The target, trehalose-6-phosphate synthase from Niastella populi (possibly a single domain): MDKRLFIVSSRLPITIDEENGVQPASGGLVTAINGYMRNSSQQQFSTVYWAGVPGCSKNTWSEKAENNIDPNFTYLPVFIKPAQYSGYYNGHANSLLWPLFHYFPSYAEYNADHYEQYGQVNVHFANTLLKHLLPGDTVWIHDYHLLALPQLLRNEMPEITIGFFLHIPFPSYEIFRLLPRS

The starting design, a 65-residue minibinder: MSRRSYYAVLAFDSGGNDDDAEELLFFLLLAVAIKKEEEEGAKIKSVRIVPISDNKIVVIIEFEV

The two are predicted to dock like this:
């Protein structure tokens, strides 16, 4: 009846504006989820959290965003040191996983430090979520930036429902002409 | 210009819990698919449901733009 939903993405769907505070980011995901919340049973998910990296410092979050009440979501910021974020997001996720998932393995770059940073960031996400999760909660994890998170959560919370969403575009038809057949 | 395809891949693990959460997540996926169709002219080309175990399924949705 009173189900709780935790949406998790690499970044929060907001922008922090110096003059106006929290502004929703433009994008299909947040629009689609808001449409679902508006048209479906808000009654089935009584509380919806959204966890992710806020794109601002902890001080800016506390000053501009923490008191901003969104009608649909309670935001859970995950604060990551800039150097660690770069190895996680720009390195492992975007230089290795993105090329592999888009069938361009020749562009993929492995780096052991980026892989370690990717794992450490996924642990930071897990620790943030585990402070809030209760048995029977539902977690929806978005995209390849968080591939380790489902197992990290399951290891600690056997009685949660985990959904994982991966959105992969295929290369265009003309790119297939340049690649070996797989 | 040739057509583009892309996929939404979902993995669900209920952990033996109530199936209502999977249904709600499935409807959230449908909302994402509708948004993509509206923005890019994408159409759902196929949907495949792959059971992995008693508590785990994978849903693969192919879109064509």
């Amino acid at each position: 009846m009173d189900k709780r939903l935790f949406i998790v993405s690499s970044r929060l769907p907001i922008t922090i504006d110096e003059e106006n505070g929290v502004q929703p980011a433009s994008g299909g995901l947040v629009t689609a989820i808001n449409g679902y919340m508006r048209n479906s049973s808000q009654q089935q998910f009584s509380t919806v959290y959204w966890a992710g990296v806020p794109g601002c410092s902890k001080n800016t979050w506390s000053e501009k965003a923490e008191n901003n009440i969104d009608p649909n979501f309670t935001y859970l910021p995950v604060f990551i040191k800039p150097a660690q974020y770069s190895g996680y997001y720009n390195g492992h996720a975007n230089s290795l996983l993105w090329p592999l998932f888009h069938y361009f393995p020749s562009y993929a770059e492995y780096n052991a430090d980026h892989y370690e940073q990717y794992g450490q960031v996924n642990v930071h996400f897990a620790n943030t979520l585990l402070k809030h999760l209760l048995p029977g909660d539902t977690v929806w994890i978005h995209d390849y930036h968080l591939l380790a998170l489902p197992q990290l959560l399951r290891n600690e919370m056997p009685e949660i429902t985990i959904g994982f969403f991966l959105h992969i575009p295929f290369p265009s038809y003309e790119i297939f002409r340049l690649l070996p057949r797989s | 210009m040739s057509r583009r395809s892309y996929y939404a891949v979902l993995a669900f693990d209920s952990g033996g819990n109530d199936d209502d959460a999977e249904e709600l997540l499935f409807f959230l996926l449908l909302a994402v698919a509708i948004k993509k169709e509206e923005e890019e002219g994408a159409k759902i080309k196929s949907v495949r449901i792959v059971p992995i175990s008693d508590n785990k399924i994978v849903v693969i949705i192919e879109f064509e733009v």

The site centres on a target strand running from T161 to P169. The binder's first strand pairs with it through backbone hydrogen bonds, while the binder's helix covers nearby target side chains, including Y36, F45, W140 and F165. All structures and changes in binding described here are predicted, not measured. Each design is made from, and compared with, the best so far, called the parent sequence.

## Design 1: E39D

Problem: Binder E39, in the loop after the helix, only grazes target G28. Does E39D compromise recognition of the target?

Solution: No, predicted recognition improves greatly. D39 makes no lasting contact, but the binder repositions: F12 and N17 engage target T161 and E23 forms a salt bridge with target K3, while Y6 and L10 lose packing. The gain probably comes from this new placement, though the contacts do not explain why a shorter side chain prompts it. This becomes the parent sequence.

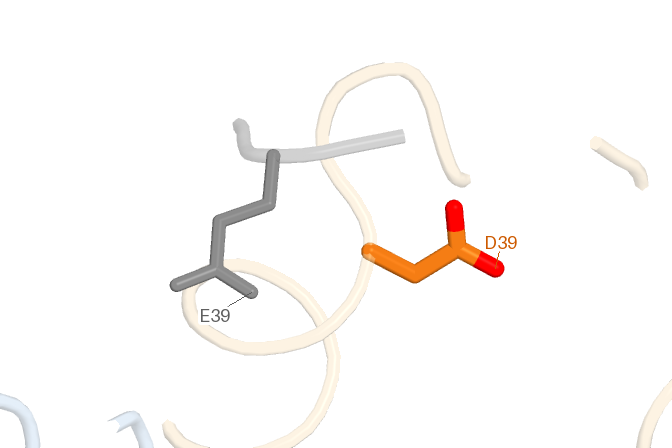
E39D, with the old binder overlaid on the new pose and no target residue near enough to draw; close-ups show old side chains gray, new ones orange and target residues blue. Here and below, any dashes link polar atoms that lie close in one sampled model; the discussion ignores those that don't recur across predictions.

## Design 2: V9I

Problem: Binder V9, on the strand, makes a backbone bond with target L166 and packs against target I168. Would V9I hurt how the binder sticks?

Solution: No, likely no real effect. I9 keeps both contacts and adds packing on target L166. Both side chains are beta-branched and suit strands, which may make them interchangeable. The parent sequence keeps V9.

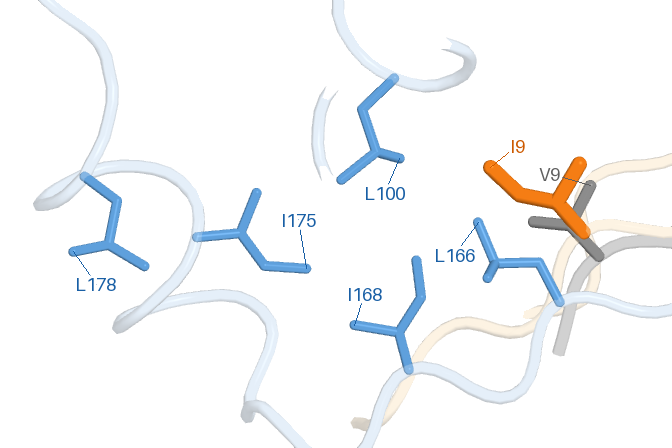
V9I beside target L166 and I168.

## Design 3: E22Y/E38H

Problem: On the binder's helix, E22 brushes target Q44, while E38 rests on target G28 and hydrogen-bonds to target H167. True or false: with E22Y/E38H, the binder binds less well.

Solution: True, predicted binding is weaker. Y22 finds no stable partner, and H38 keeps the packing but loses the hydrogen bond. That loss may matter, but the two substitutions cannot be separated. Neither is kept.

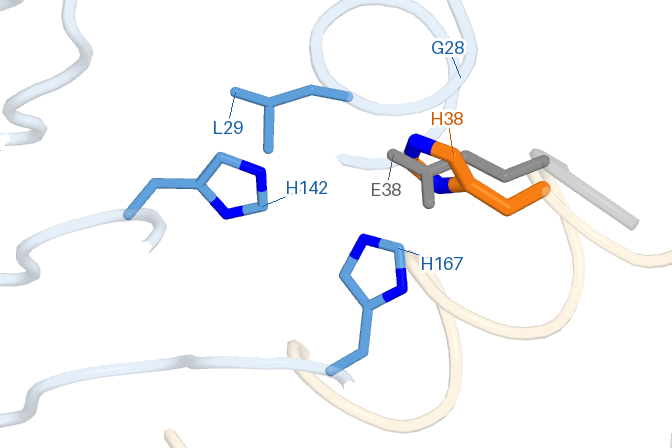
E38H near target G28 and H167.

## Design 4: D13E

Problem: Binder D13, on the strand, forms a salt bridge with target R154 and backbone hydrogen bonds to target R154 and I162. Does D13E strengthen binding?

Solution: No, predicted binding gets much weaker, and the binder cannot be placed reliably. The charge is unchanged, so length is the likely cause: an extra methylene may prevent the salt bridge and backbone bonds from forming together. D13 stays.

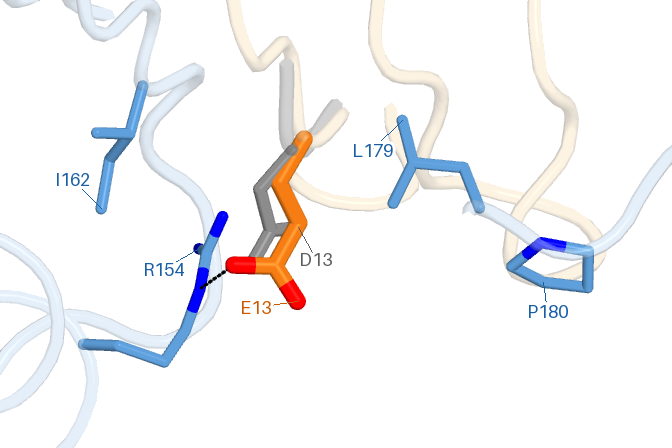
D13E beside target R154 and I162.

## Design 5: F27D/E37K

Problem: On the binder's helix, F27 covers target T138, W140 and G163, and E37 lies against target G28, T31 and A32. Is F27D/E37K an upgrade over the parent sequence?

Solution: No, it is a predicted downgrade. The pose moves, D27 merely skims target Y36, and K37 has no lasting contact. A small acid probably replaces a ring poorly on this largely nonpolar patch, though the charge reversal could also contribute. Both are dropped.

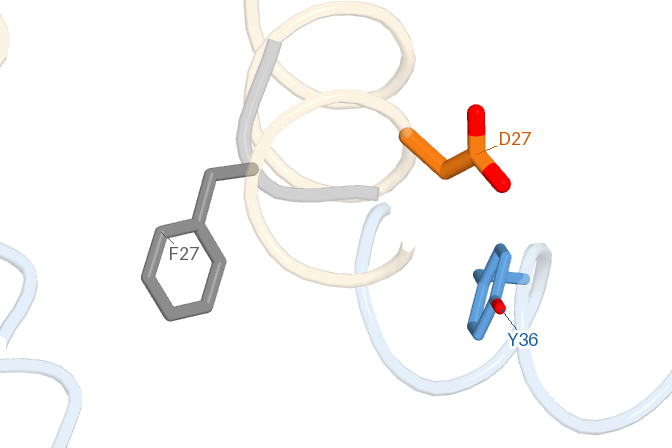
F27D near target Y36, with the old binder overlaid on the new pose.

## Design 6: S14Q

Problem: Binder S14, in the loop after the strand, makes a backbone hydrogen bond to target T161. Would swapping the parent sequence for S14Q improve our hit?

Solution: No, the prediction is a setback. Q14 loses that bond and only brushes target R154, I160 and T161. A small residue may let this loop sit closer. S14 stays.

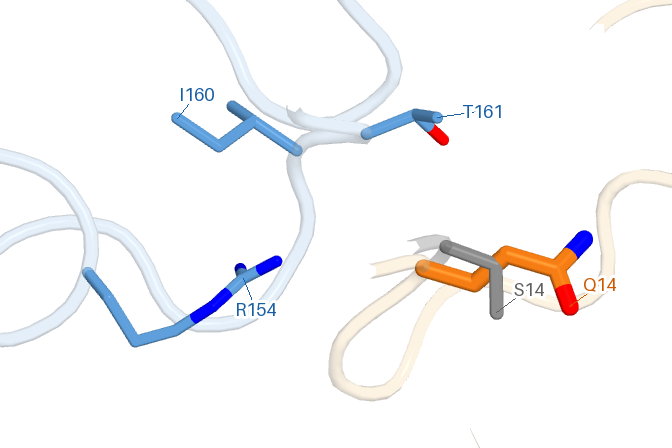
S14Q beside target R154, I160 and T161.

## Design 7: F26V/E37R

Problem: On the binder's helix, F26 packs against target L5, Y36 and F45, and E37 against target G28, T31 and A32. Does F26V/E37R compromise recognition?

Solution: Yes, predicted recognition is severely compromised, with no dependable pose. Valine is probably too short to fill the ring's place. However, this is also the second weaker design with a positive charge at 37, so either substitution could be responsible. Neither is kept.

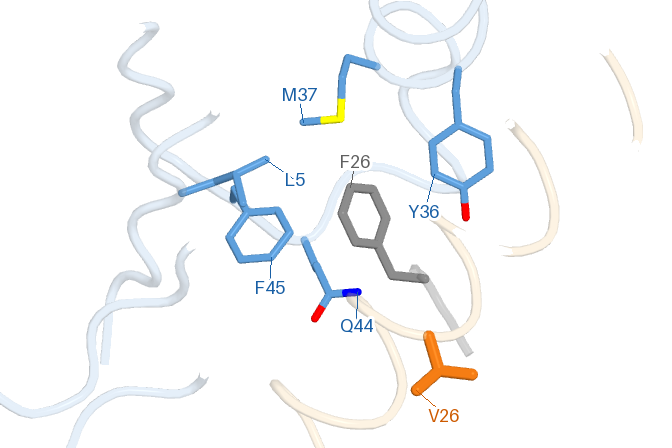
F26V near target L5, Y36 and F45, with the variant overlaid on the earlier pose.

## Design 8: A8Y/G15D

Problem: Binder A8, on the strand, sits against target F165, and G15, in the loop, lightly touches target R154 and P158 to I160. Would A8Y/G15D hurt how the binder sticks?

Solution: Yes, it is predicted to hurt badly, and no trustworthy pose emerges. Tyrosine may crowd target F165, or aspartate may strain the loop and repel target E159. The parent sequence stands.

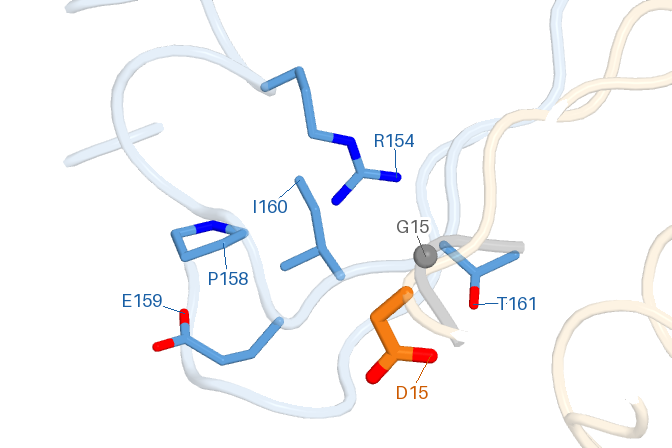
G15D beside target R154, P158, E159 and I160.

## Design 9: D13E/E23K

Problem: Binder D13 holds target R154 and I162. E23, on the binder's helix, forms a salt bridge with target K3 and hydrogen bonds with target T138 and T161. True or false: with D13E/E23K, the binder binds less well.

Solution: True, predicted binding is far weaker, and the placement is uncertain. K23 might repel target K3, but D13E alone already caused a comparable loss, so little is learned about lysine. Both are discarded.

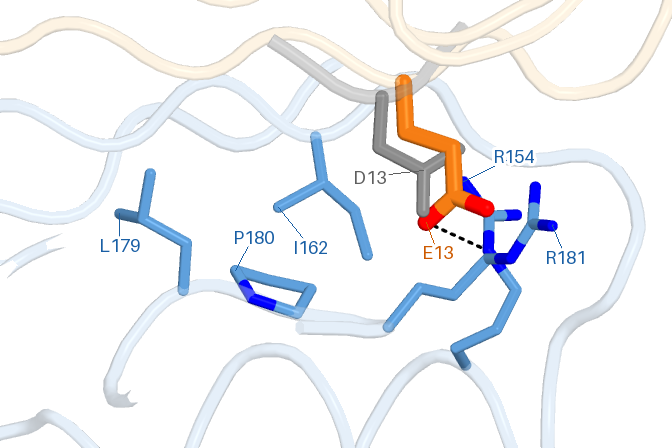
D13E near target R154, I162 and L179.

## Design 10: Y6D/A31I

Problem: Binder Y6, on the strand, grazes target I168 and P169, while A31, on the helix, packs against target F165. Does Y6D/A31I strengthen binding?

Solution: Yes, it strengthens predicted binding. D6 settles against target P169, and I31 reaches both target W140 and F165, although binder I34 leaves W140 and binder E38 loses its bond to target H167. Fuller coverage of the two rings is a plausible reason, but neither substitution is tested alone. Both join the parent sequence.

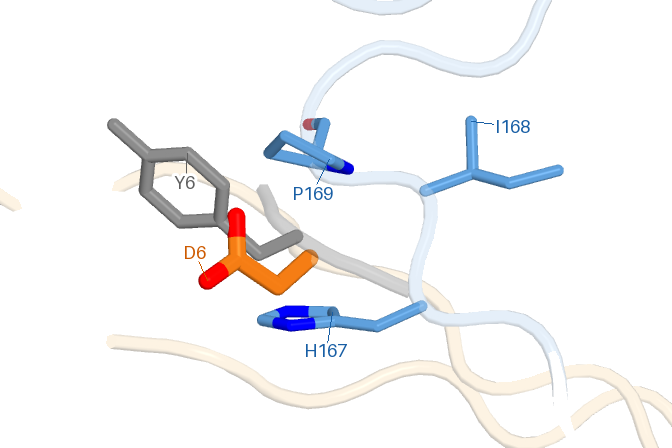
Y6D beside target H167, I168 and P169.

## Design 11: A11E/A33P

Problem: Binder A11, on the strand, makes a backbone bond with target F164, and A33, on the helix, brushes target A32 and Y36. Is A11E/A33P an upgrade?

Solution: No, it is a large predicted downgrade. E11 keeps the backbone bond, but P33 has no steady partner, and the repositioned binder loses the contacts of F12 and N17 with target T161. Proline may distort the helix, or the charge may sit poorly beside target F164. Both alanines stay.

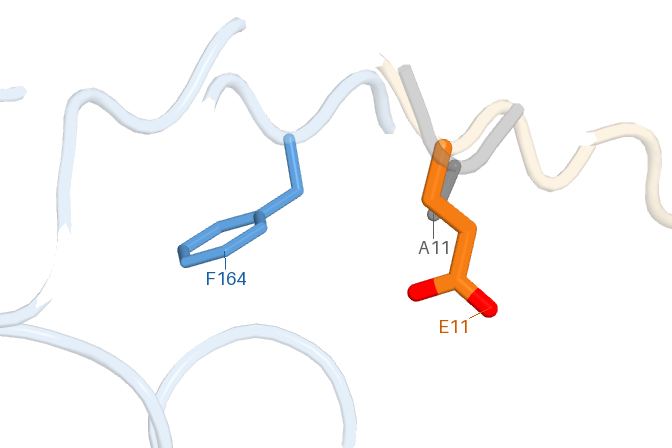
A11E beside target F164.

## Design 12: F26Y

Problem: Binder F26, on the helix, nestles among target L5, Y36 and F45. Would swapping the parent sequence for F26Y improve our hit?

Solution: No, a setback is predicted. The pose changes and Y26 holds no lasting contact. This greasy pocket probably has neither room nor a partner for the added hydroxyl. F26 stays.

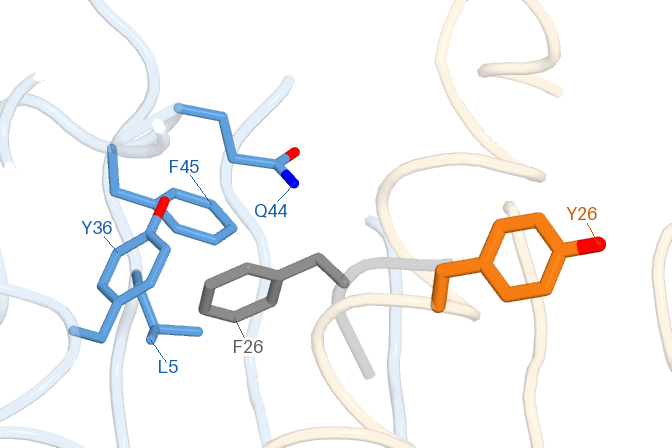
F26Y among target L5, Y36, Q44 and F45.

## Design 13: E23Q

Problem: Binder E23, on the helix, pairs with target K3, hydrogen-bonds to target T138 and T161, and packs against the latter. Does E23Q compromise recognition?

Solution: No, predicted recognition improves. Q23 gives up the salt bridge, but hydrogen-bonds to target Q44 and T138 and packs against target F45 and T161. A neutral amide, able to donate and accept hydrogen bonds, may suit this partly nonpolar spot better, while binder D19 and E22 pair with target K3. This becomes the parent sequence.

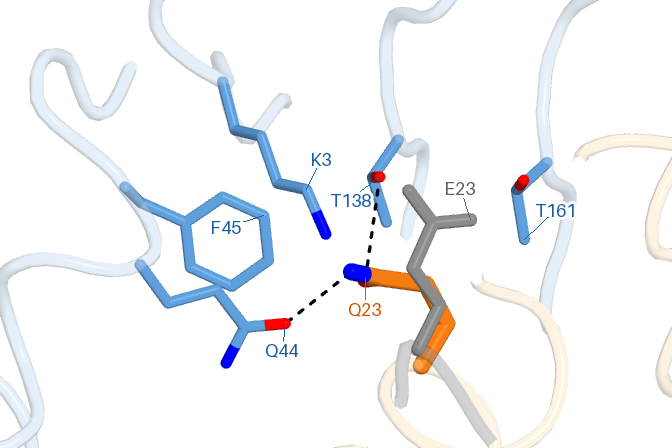
E23Q among target K3, Q44, F45, T138 and T161.

## Design 14: L28G

Problem: Binder L28, in mid-helix, has no steady contact with the target in the parent sequence. Would L28G hurt how the binder sticks?

Solution: Yes, it is predicted to hurt greatly. G28 in the binder only skims target Y36, and the shifted pose loses contacts including binder N17 with target T161 and binder D19 with target K3. Glycine favors helices poorly, so the damage may begin in the binder's own fold. L28 stays.

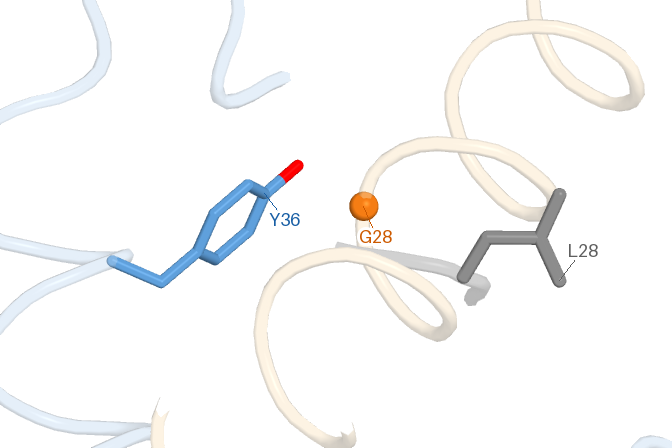
L28G near target Y36, with the old binder overlaid on the new pose.

## Design 15: E38K

Problem: Binder E38, at the helix's end, now only grazes target G28. True or false: with E38K, the binder binds less well.

Solution: True, predicted binding is weaker. K38 packs against target G28, but the binder moves, and its D19 and E22 lose their salt bridges to target K3 as D20 gains one. The local contacts do not explain the loss. E38 stays.

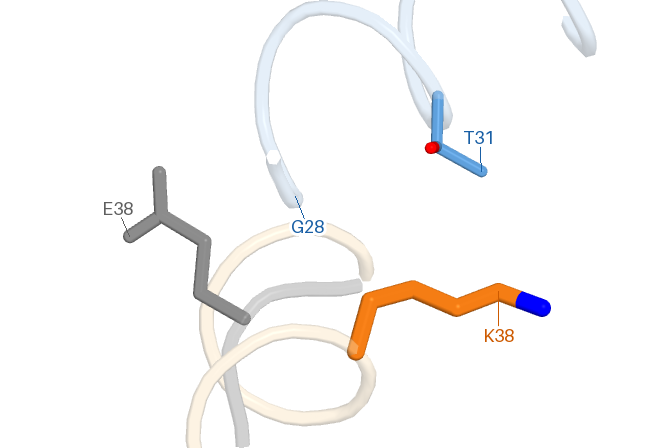
E38K beside target G28 and T31.

## What this target wants

The best design carries Y6D/E23Q/A31I/E39D and is predicted to bind far better than the start, with a confidently modelled interface.

Its sequence: MSRRSDYAVLAFDSGGNDDDAEQLLFFLLLIVAIKKEEDEGAKIKSVRIVPISDNKIVVIIEFEV

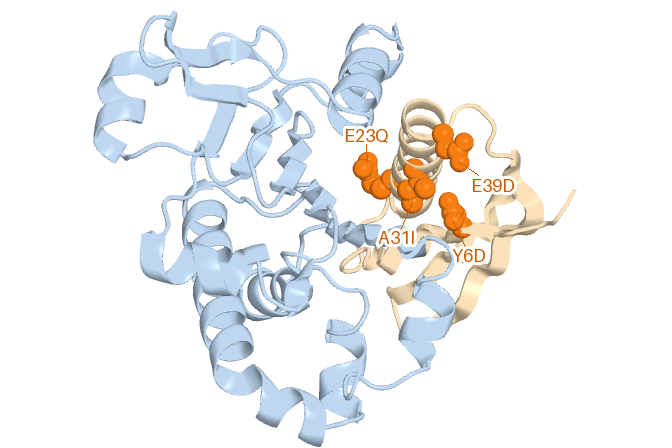
The final complex, with the target pale blue, the binder pale orange and side chains that differ from the start as orange spheres.

The predictions favor a binder strand whose positions 7, 9, 11 and 13 make backbone bonds with target I168, L166, F164 and I162. Valine or isoleucine serves at 9, but 13 calls for the short acid aspartate against target R154. In the adjoining loop, binder S14 and N17 hold target T161, and D19 joins helix residue E22 in pairing with target K3.

On the binder's helix, the predictions favor neutral glutamine at 23 and a nonpolar face: F26 against target L5, Y36 and F45, with F27, L30 and I31 around target W140 and I31 also on F165. Aspartate at 39 helps without a steady contact of its own.

They disfavor longer side chains at binder positions 13 and 14, a hydroxyl on the ring at 26, glycine at 28 and lysine at 38. Bulk at 8, acids at 11, 15 or 27, valine at 26, proline at 33 and positive charge at 37 are also suspect, though these appear only alongside other substitutions.